# Nanobody edits against a Chryseobacterium lipocalin-like protein

The target is a lipocalin-like domain-containing protein from Chryseobacterium, possibly just one domain of it. The site spans strands, loops and a helical stretch, and mixes hydrophobic, polar and charged side chains.

Target sequence: MLIINCNSQQKIGVVAKNNAESQNVIEYFLGNWKFVEKRYIDGDEKKIYPLQECMKKYIWQFQKENQQLFLTKNYFTGKNCSVKSSSGKITISIQGSSIFYTEADLKRKENFTKISKNSFSFNYRDILNGKVRQIEDIYERQ

Starting nanobody (VHH): EVQLVESGGGVVQPGGSLRLSCVASRIDIGDYDMAWYRQTPGNQRDWLATITSDGRTYYADSVKGRFTVSRDNAKNTVYLQMNSLRPEDTALYYCRDLIFDYWGQGTLVTVSS

This is the structural model for those sequences.
């Protein structure tokens, strides 16, 4: 979602959920997912971006309550990454291969790829090491 | 939730200097890559400078040698020192967390005689 053109984020609206395919994808995401790796393309090579320890403790928690889907983003900061902080519950929708939500007045669209039963990635273009690069953020089920 | 608040914008003459500040809450900025962007009306936000969590810095060619990004982790603040300002540097300046994609609301810099 967070790629070269920040204006494209503001064009992404919240879309309705609850068709049969969306329900199956919703069930896939339920639970906790840890950010484990950031990969990027540099020329024609795939490389791993070295993340600080606290960045790898970033967790996306998906929950369903009363037929609504929620995301909580959990952050860890401070010495030895010991201080937990949270986005609070964010109402989201999933349509196709994208997760849509509004956070801090920003309309967000996260383009995902299922890698396996227990792994998915977000795919986008953004600044990394001073250049716009194609990025893949890998999450693993906990 | 994470908040970023920019300050230090204003009106300055060509050749002048300004220092912008971006104060973060609910994250320790030393753990994250932080960046400065700017935007003029009708245009995309342009990346200007990055300071990585391990202290490396990167600059767009248009500002290299004139702008310096730095941070003070004790104050949870990222800075953009802007020297030798030109009229084309007039823009709304934004601070951004490159890991979680949070943005500030911007601070306006106007360079005019």
């Amino acid at each position: 979602m967070l790629i070269i053109n920040c204006n494209s984020q503001q064009k992404i609206g919240v879309v309705a959920k609850n068709n049969a395919e969306s329900q199956n994808v919703i069930e896939y995401f339920l639970g906790n997912w840890k950010f484990v790796e950031k990969r990027y393309i540099d020329g024609d090579e795939k490389k791993i971006y070295p993340l600080q320890e606290c960045m790898k403790k970033y967790i996306w928690q998906f929950q369903k309550e009363n037929q609504q889907l929620f995301l909580t983003k959990n952050y860890f900061t401070g010495k030895n990454c010991s201080v937990k902080s949270s986005s609070g519950k964010i109402t989201i929708s999933i349509q196709g291969s994208s997760i849509f939500y509004t956070e801090a007045d920003l309309k967000r669209k996260e383009n995902f790829t299922k890698i396996s039963k227990n792994s998915f990635s977000f795919n986008y273009r953004d600044i990394l090491n001073g250049k716009v690069r194609q990025i893949e953020d890998i999450y693993e089920r906990q | 939730e994470v908040q970023l608040v920019e300050s230090g914008g204003g009106v300055v003459q060509p050749g002048g200097s300004l220092r912008l500040s971006c104060v973060a809450s609910r994250i320790d900025i030393g753990d994250y890559d932080m960046a400065w962007y700017r935007q003029t009306p009708g245009n995309q936000r342009d990346w200007l400078a990055t300071i990585t969590s391990d202290g490396r810095t990167y600059y767009a060619d248009s500002v290299k040698g004139r702008f310096t990004v730095s941070r003070d982790n004790a104050k949870n603040t990222v800075y953009l020192q802007m020297n030798s300002l030109r009229p084309e540097d007039t823009a709304l300046y934004y601070c951004r967390d490159l890991i979680f994609d949070y943005w500030g609301q911007g601070t306006l810099v106007t360079v005019s005689s």

Numbering runs sequentially along each chain, not by an antibody scheme. All structures and binding outcomes here are computed predictions, not measurements. Each mutant is built on and compared with the template, the best design so far. Edits always refer to the binder.

## D31M

D31M leaves predicted binding about the same. In CDR1, methionine lies against target C54 as aspartate does, while framework W103 loses touch with target L106. The negative charge seems dispensable, but the starting design remains the template.

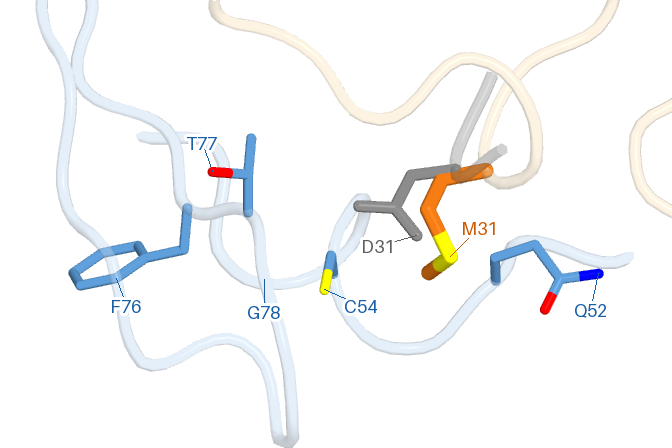
Binder D31M near target Q52, C54 and G78, with the old side chain gray, the new one orange and target residues blue. Dashes in these pictures mark polar contacts in a single prediction; the description keeps to bonds found in a majority of the models.

## Y58A/I99E

Y58A/I99E ranks far worse, and the model cannot place the binder reliably. In the template, CDR2 Y58 covers target N129 and G130, and CDR3 I99 rests on target M55. Removing a ring and putting charge beside methionine could both be costly; this mutant cannot separate them.

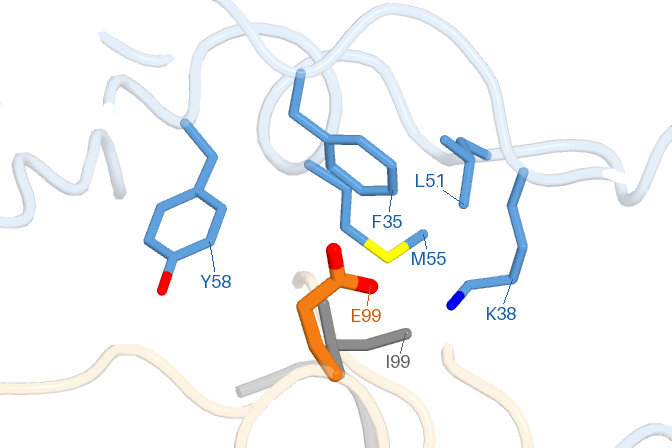
I99E laid onto the template's pose, near target F35, K38, M55 and Y58.

## D31Y/R96S

With D31Y/R96S, the modelled interface deteriorates severely, leaving no dependable binding geometry. Serine cannot replace the salt bridge from CDR3 R96 to target D126, and tyrosine adds bulk where D31 meets target C54. Either edit could be responsible.

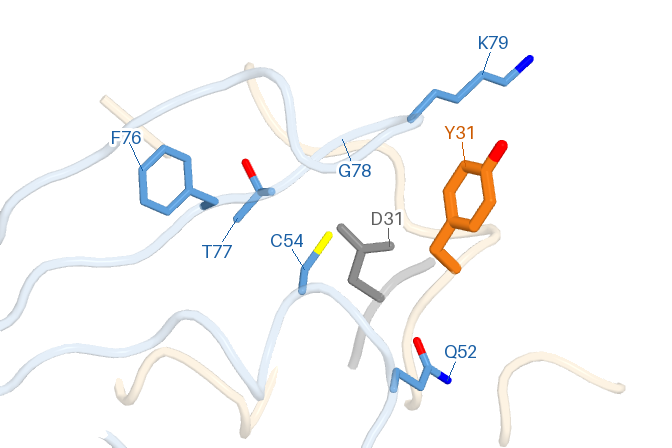
D31Y beside target Q52, C54 and F76 to K79.

## Y32F

Y32F comes out ahead in the prediction and becomes the template. This CDR1 ring sits against target M55 both before and after. The contacts show no reason for the gain, though a ring without a hydroxyl may better suit methionine's nonpolar surface.

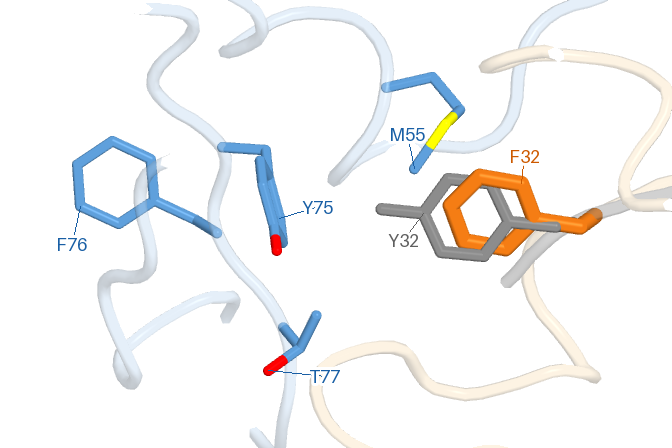
Y32F with target M55, Y75, F76 and T77.

## F100R

Predicted binding is much weaker with F100R. In CDR3, phenylalanine nestles among target M55, Y58 and Y75, whereas arginine keeps only Y75. The binder shifts: F32 reaches target T77, but V2 leaves target Y75, and hydrogen bonds from D28 to the target G78 backbone and from R56 to target N129 break. A flexible, charged side chain probably fits this hydrophobic patch poorly.

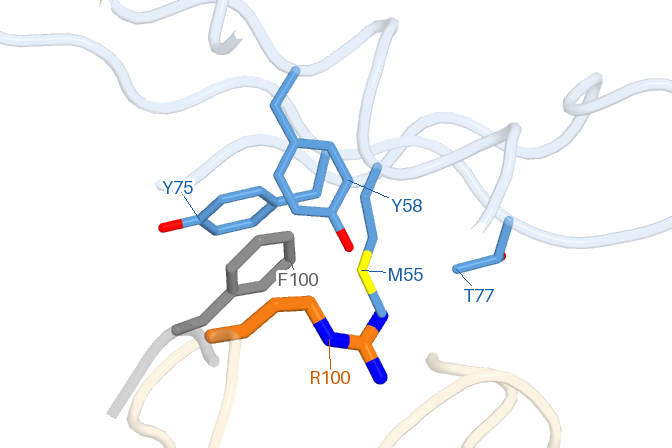
F100R among target M55, Y58, Y75 and T77.

## D33K

D33K ranks far worse, with no trustworthy placement on the target. The template's D33, in CDR1, both hydrogen-bonds to and lies against target Y49. Lysine is longer, oppositely charged and unable to accept a hydrogen bond from the tyrosine hydroxyl, any of which might explain the loss.

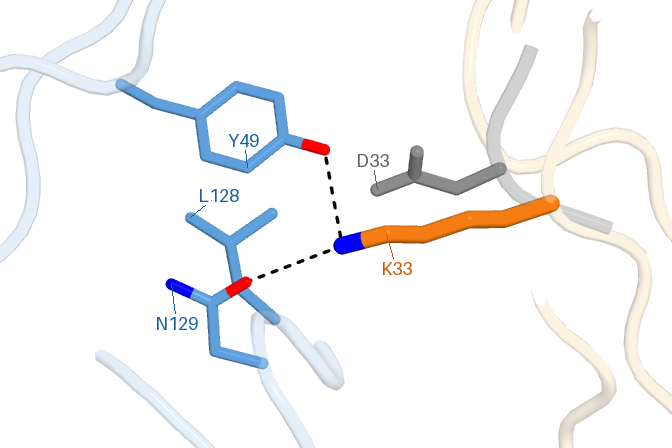
D33K near target Y49, L128 and N129.

## S53D

S53D is expected to reduce affinity. Like serine, aspartate at this CDR2 position touches and hydrogen-bonds to target Q52, so the contacts do not explain the decline. The added charge may be unwelcome.

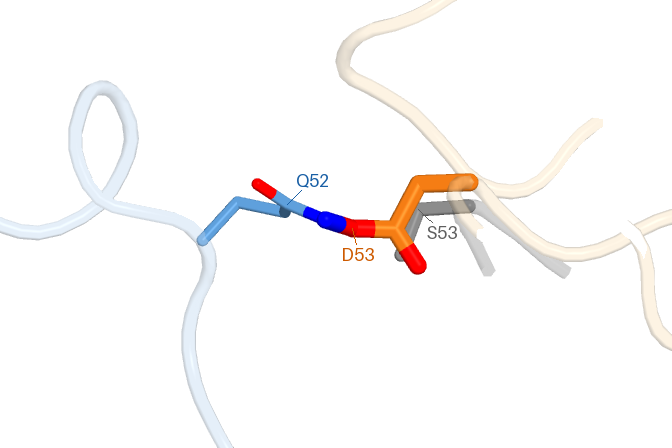
S53D beside target Q52.

## Y58N

Y58N falls far behind in the prediction. Asparagine still touches target N129 and G130, but probably covers this loop less well than a broad ring. Binder S53 stops packing against target Q52. New contacts from D31 to the target G78 backbone and from F32 to target T77 do not compensate.

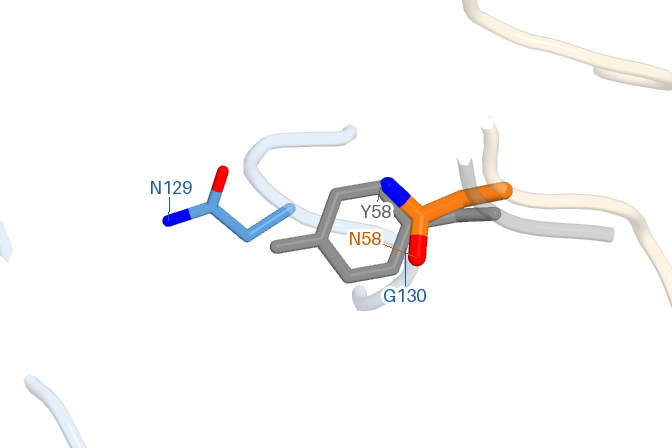
Binder Y58N against target N129 and G130.

## Y58F

Y58F ranks about level with the template, which stays in place. Phenylalanine covers target N129 and G130 just as tyrosine does. Set beside the asparagine result, this suggests that the ring matters and its hydroxyl adds little.

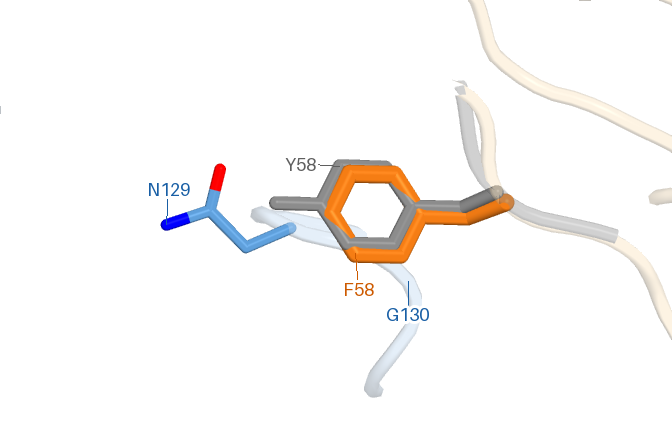
Binder Y58F with target N129 and G130.

## I27Q/I99Y

The modelled interface deteriorates sharply with I27Q/I99Y. CDR1 position 27 trades packing on target Y75 for a hydrogen bond to target S85, while Y99 still meets target M55. Binder F32 moves from M55 to target T77, and V2 and D28 lose their holds on target Y75 and G78. Lost hydrophobic contact at 27 or crowding at 99 could be the cause.

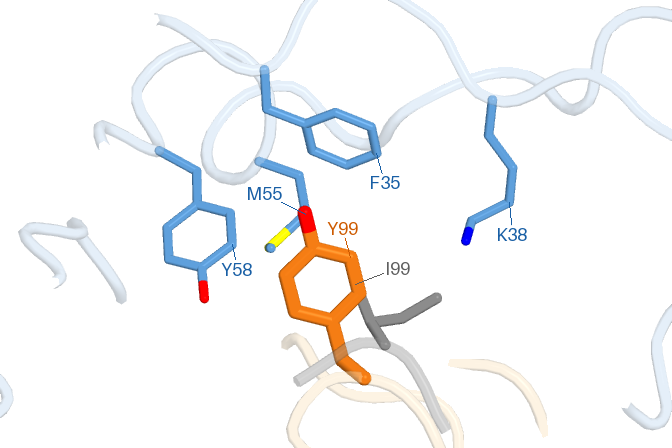
I99Y near target F35, K38, M55 and Y58.

## S53R

S53R ranks worse. Arginine touches target Q52 without serine's hydrogen bond. Binder I99 gains contact with target Y49, but D28 and R56 lose their hydrogen bonds to target G78 and N129. Together with S53D, this suggests that neither charge suits the position.

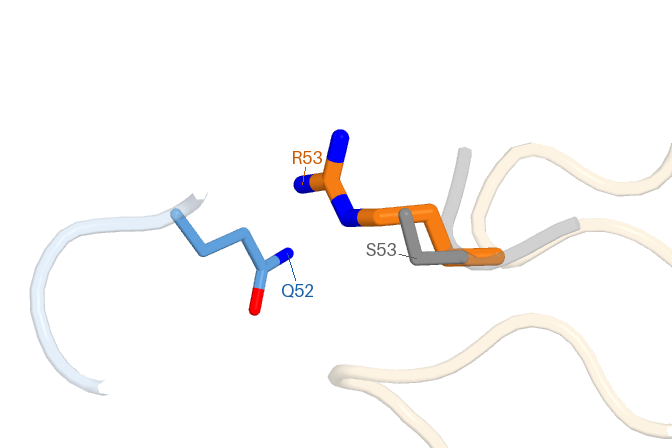
S53R next to target Q52.

## D28T/S53G

Predicted binding is weaker for D28T/S53G. In CDR1, threonine touches target G78 but lacks aspartate's hydrogen bond to its backbone. Glycine gives up serine's hold on target Q52, while binder F32 picks up target T77. The cost cannot be assigned to either edit alone.

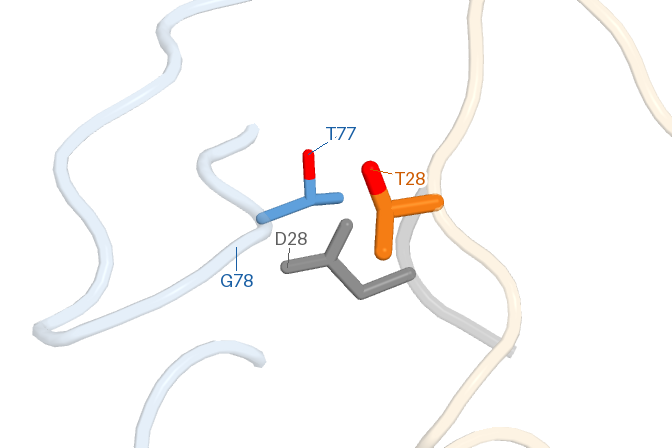
D28T near target T77 and G78.

## Y58Q

Y58Q is expected to reduce affinity greatly. Glutamine touches target N129 and forms a new hydrogen bond to the target G130 backbone. Binder F32 and Y102 gain contact with target T77 and Y75, but D28 and R56 lose their hydrogen bonds and S53 its packing on target Q52. An extra polar bond apparently cannot replace the ring.

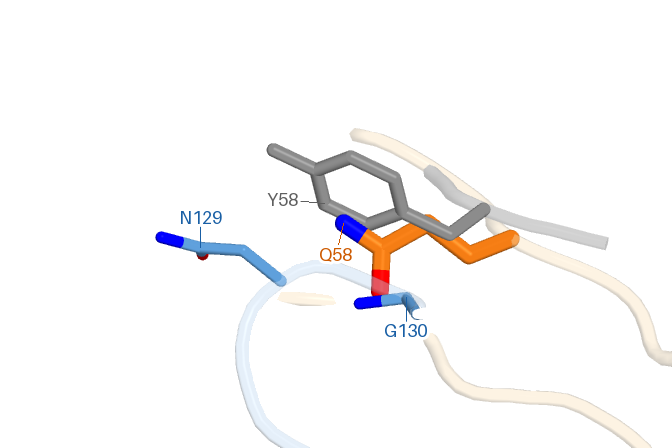
Binder Y58Q beside target N129 and G130.

## D33V

D33V comes out far behind in the prediction. Valine only grazes target Y49 and cannot hydrogen-bond to it, and the bond from binder R56 to target N129 also disappears. Since valine is small and neutral, lysine's length and positive charge are unlikely to be the whole problem at this position.

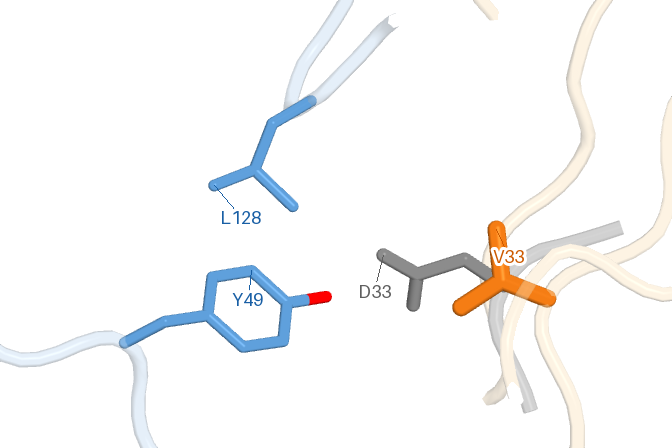
D33V with target Y49 and L128.

## D33Y

D33Y also ranks far worse, and the model finds no convincing arrangement for the complex. Tyrosine can form hydrogen bonds, but its hydroxyl lies much farther from the backbone than aspartate's carboxylate. Reaching target Y49 seems to require a short acceptor.

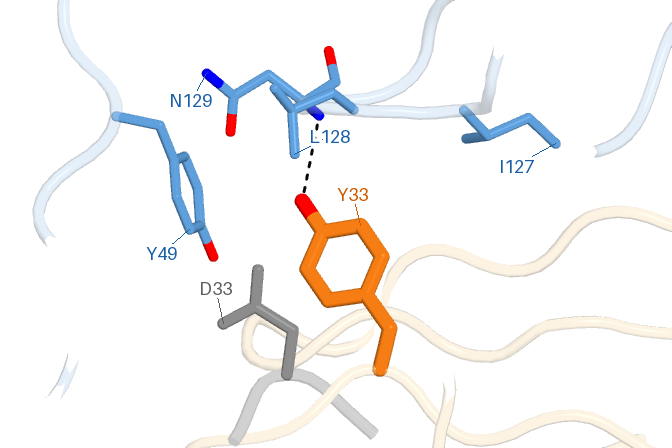
D33Y near target Y49, I127, L128 and N129.

## S53N

With S53N the modelled interface improves, and this mutant becomes the template. Asparagine scarcely reaches target Q52, and binder R56 loses its bond to target N129, while I99 gains packing on target Y49. S53R also gains that packing yet ranks worse, so the contacts do not explain the benefit. A modest, neutral polar side chain may simply fit best.

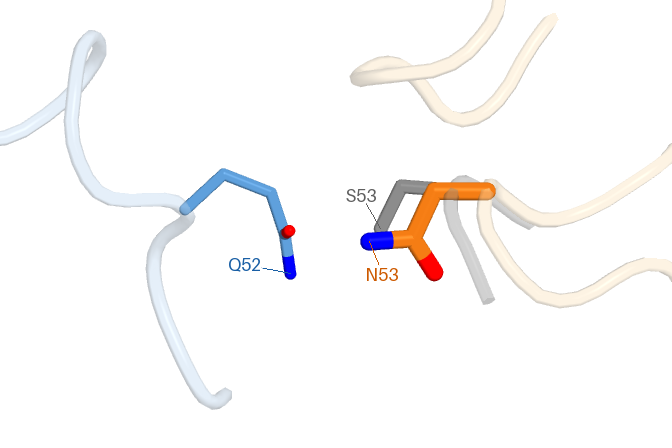
S53N near target Q52.

## F100Y/Y102S

F100Y/Y102S is expected to enhance affinity, and both CDR3 edits are kept. Y100 preserves the ring's contacts with target M55, Y58 and Y75. S102 gives up tyrosine's contact with target E103, and the backbone of framework E1 gains a hydrogen bond to target S85. A smaller residue at 102 might let the N terminus settle closer, but neither edit is tested alone.

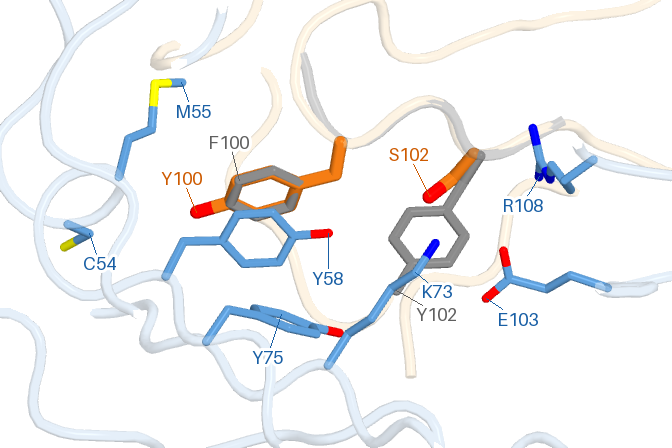
F100Y/Y102S with target M55, Y58, Y75, E103 and R108.

## The resulting design

The best design carries Y32F/S53N/F100Y/Y102S. It ranks far better than the start, and its interface is predicted with confidence.

Final sequence: EVQLVESGGGVVQPGGSLRLSCVASRIDIGDFDMAWYRQTPGNQRDWLATITNDGRTYYADSVKGRFTVSRDNAKNTVYLQMNSLRPEDTALYYCRDLIYDSWGQGTLVTVSS

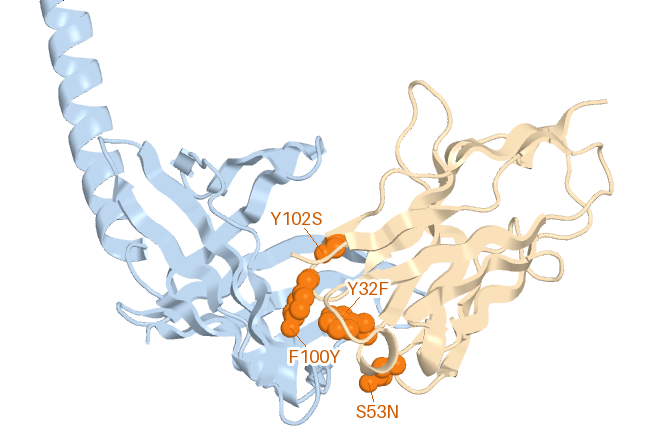
The final complex, with the target pale blue, the binder pale orange and side chains that differ from the start as orange spheres.

## What this target wants

The predictions favor hydrophobic cover around target M55, Y58 and Y75: an aromatic ring at binder 100, phenylalanine over tyrosine at 32, and isoleucine retained at 99. They also favor tyrosine or phenylalanine at binder 58, against target N129 and G130, and aspartate at 33, hydrogen-bonded to target Y49. Asparagine is the preferred residue tried at 53, while 31 tolerates methionine.

The final model retains salt bridges from binder R96 to target D126 and from D101 to target R108, along with D28's bond to the target G78 backbone. Framework V2, W47 and W103 add packing. None of these residues is edited alone, so their individual worth is uncertain.

The changes to avoid, according to the predictions, are arginine at binder 100, an amide in place of the ring at 58, either charge at 53, and lysine, valine or tyrosine at 33.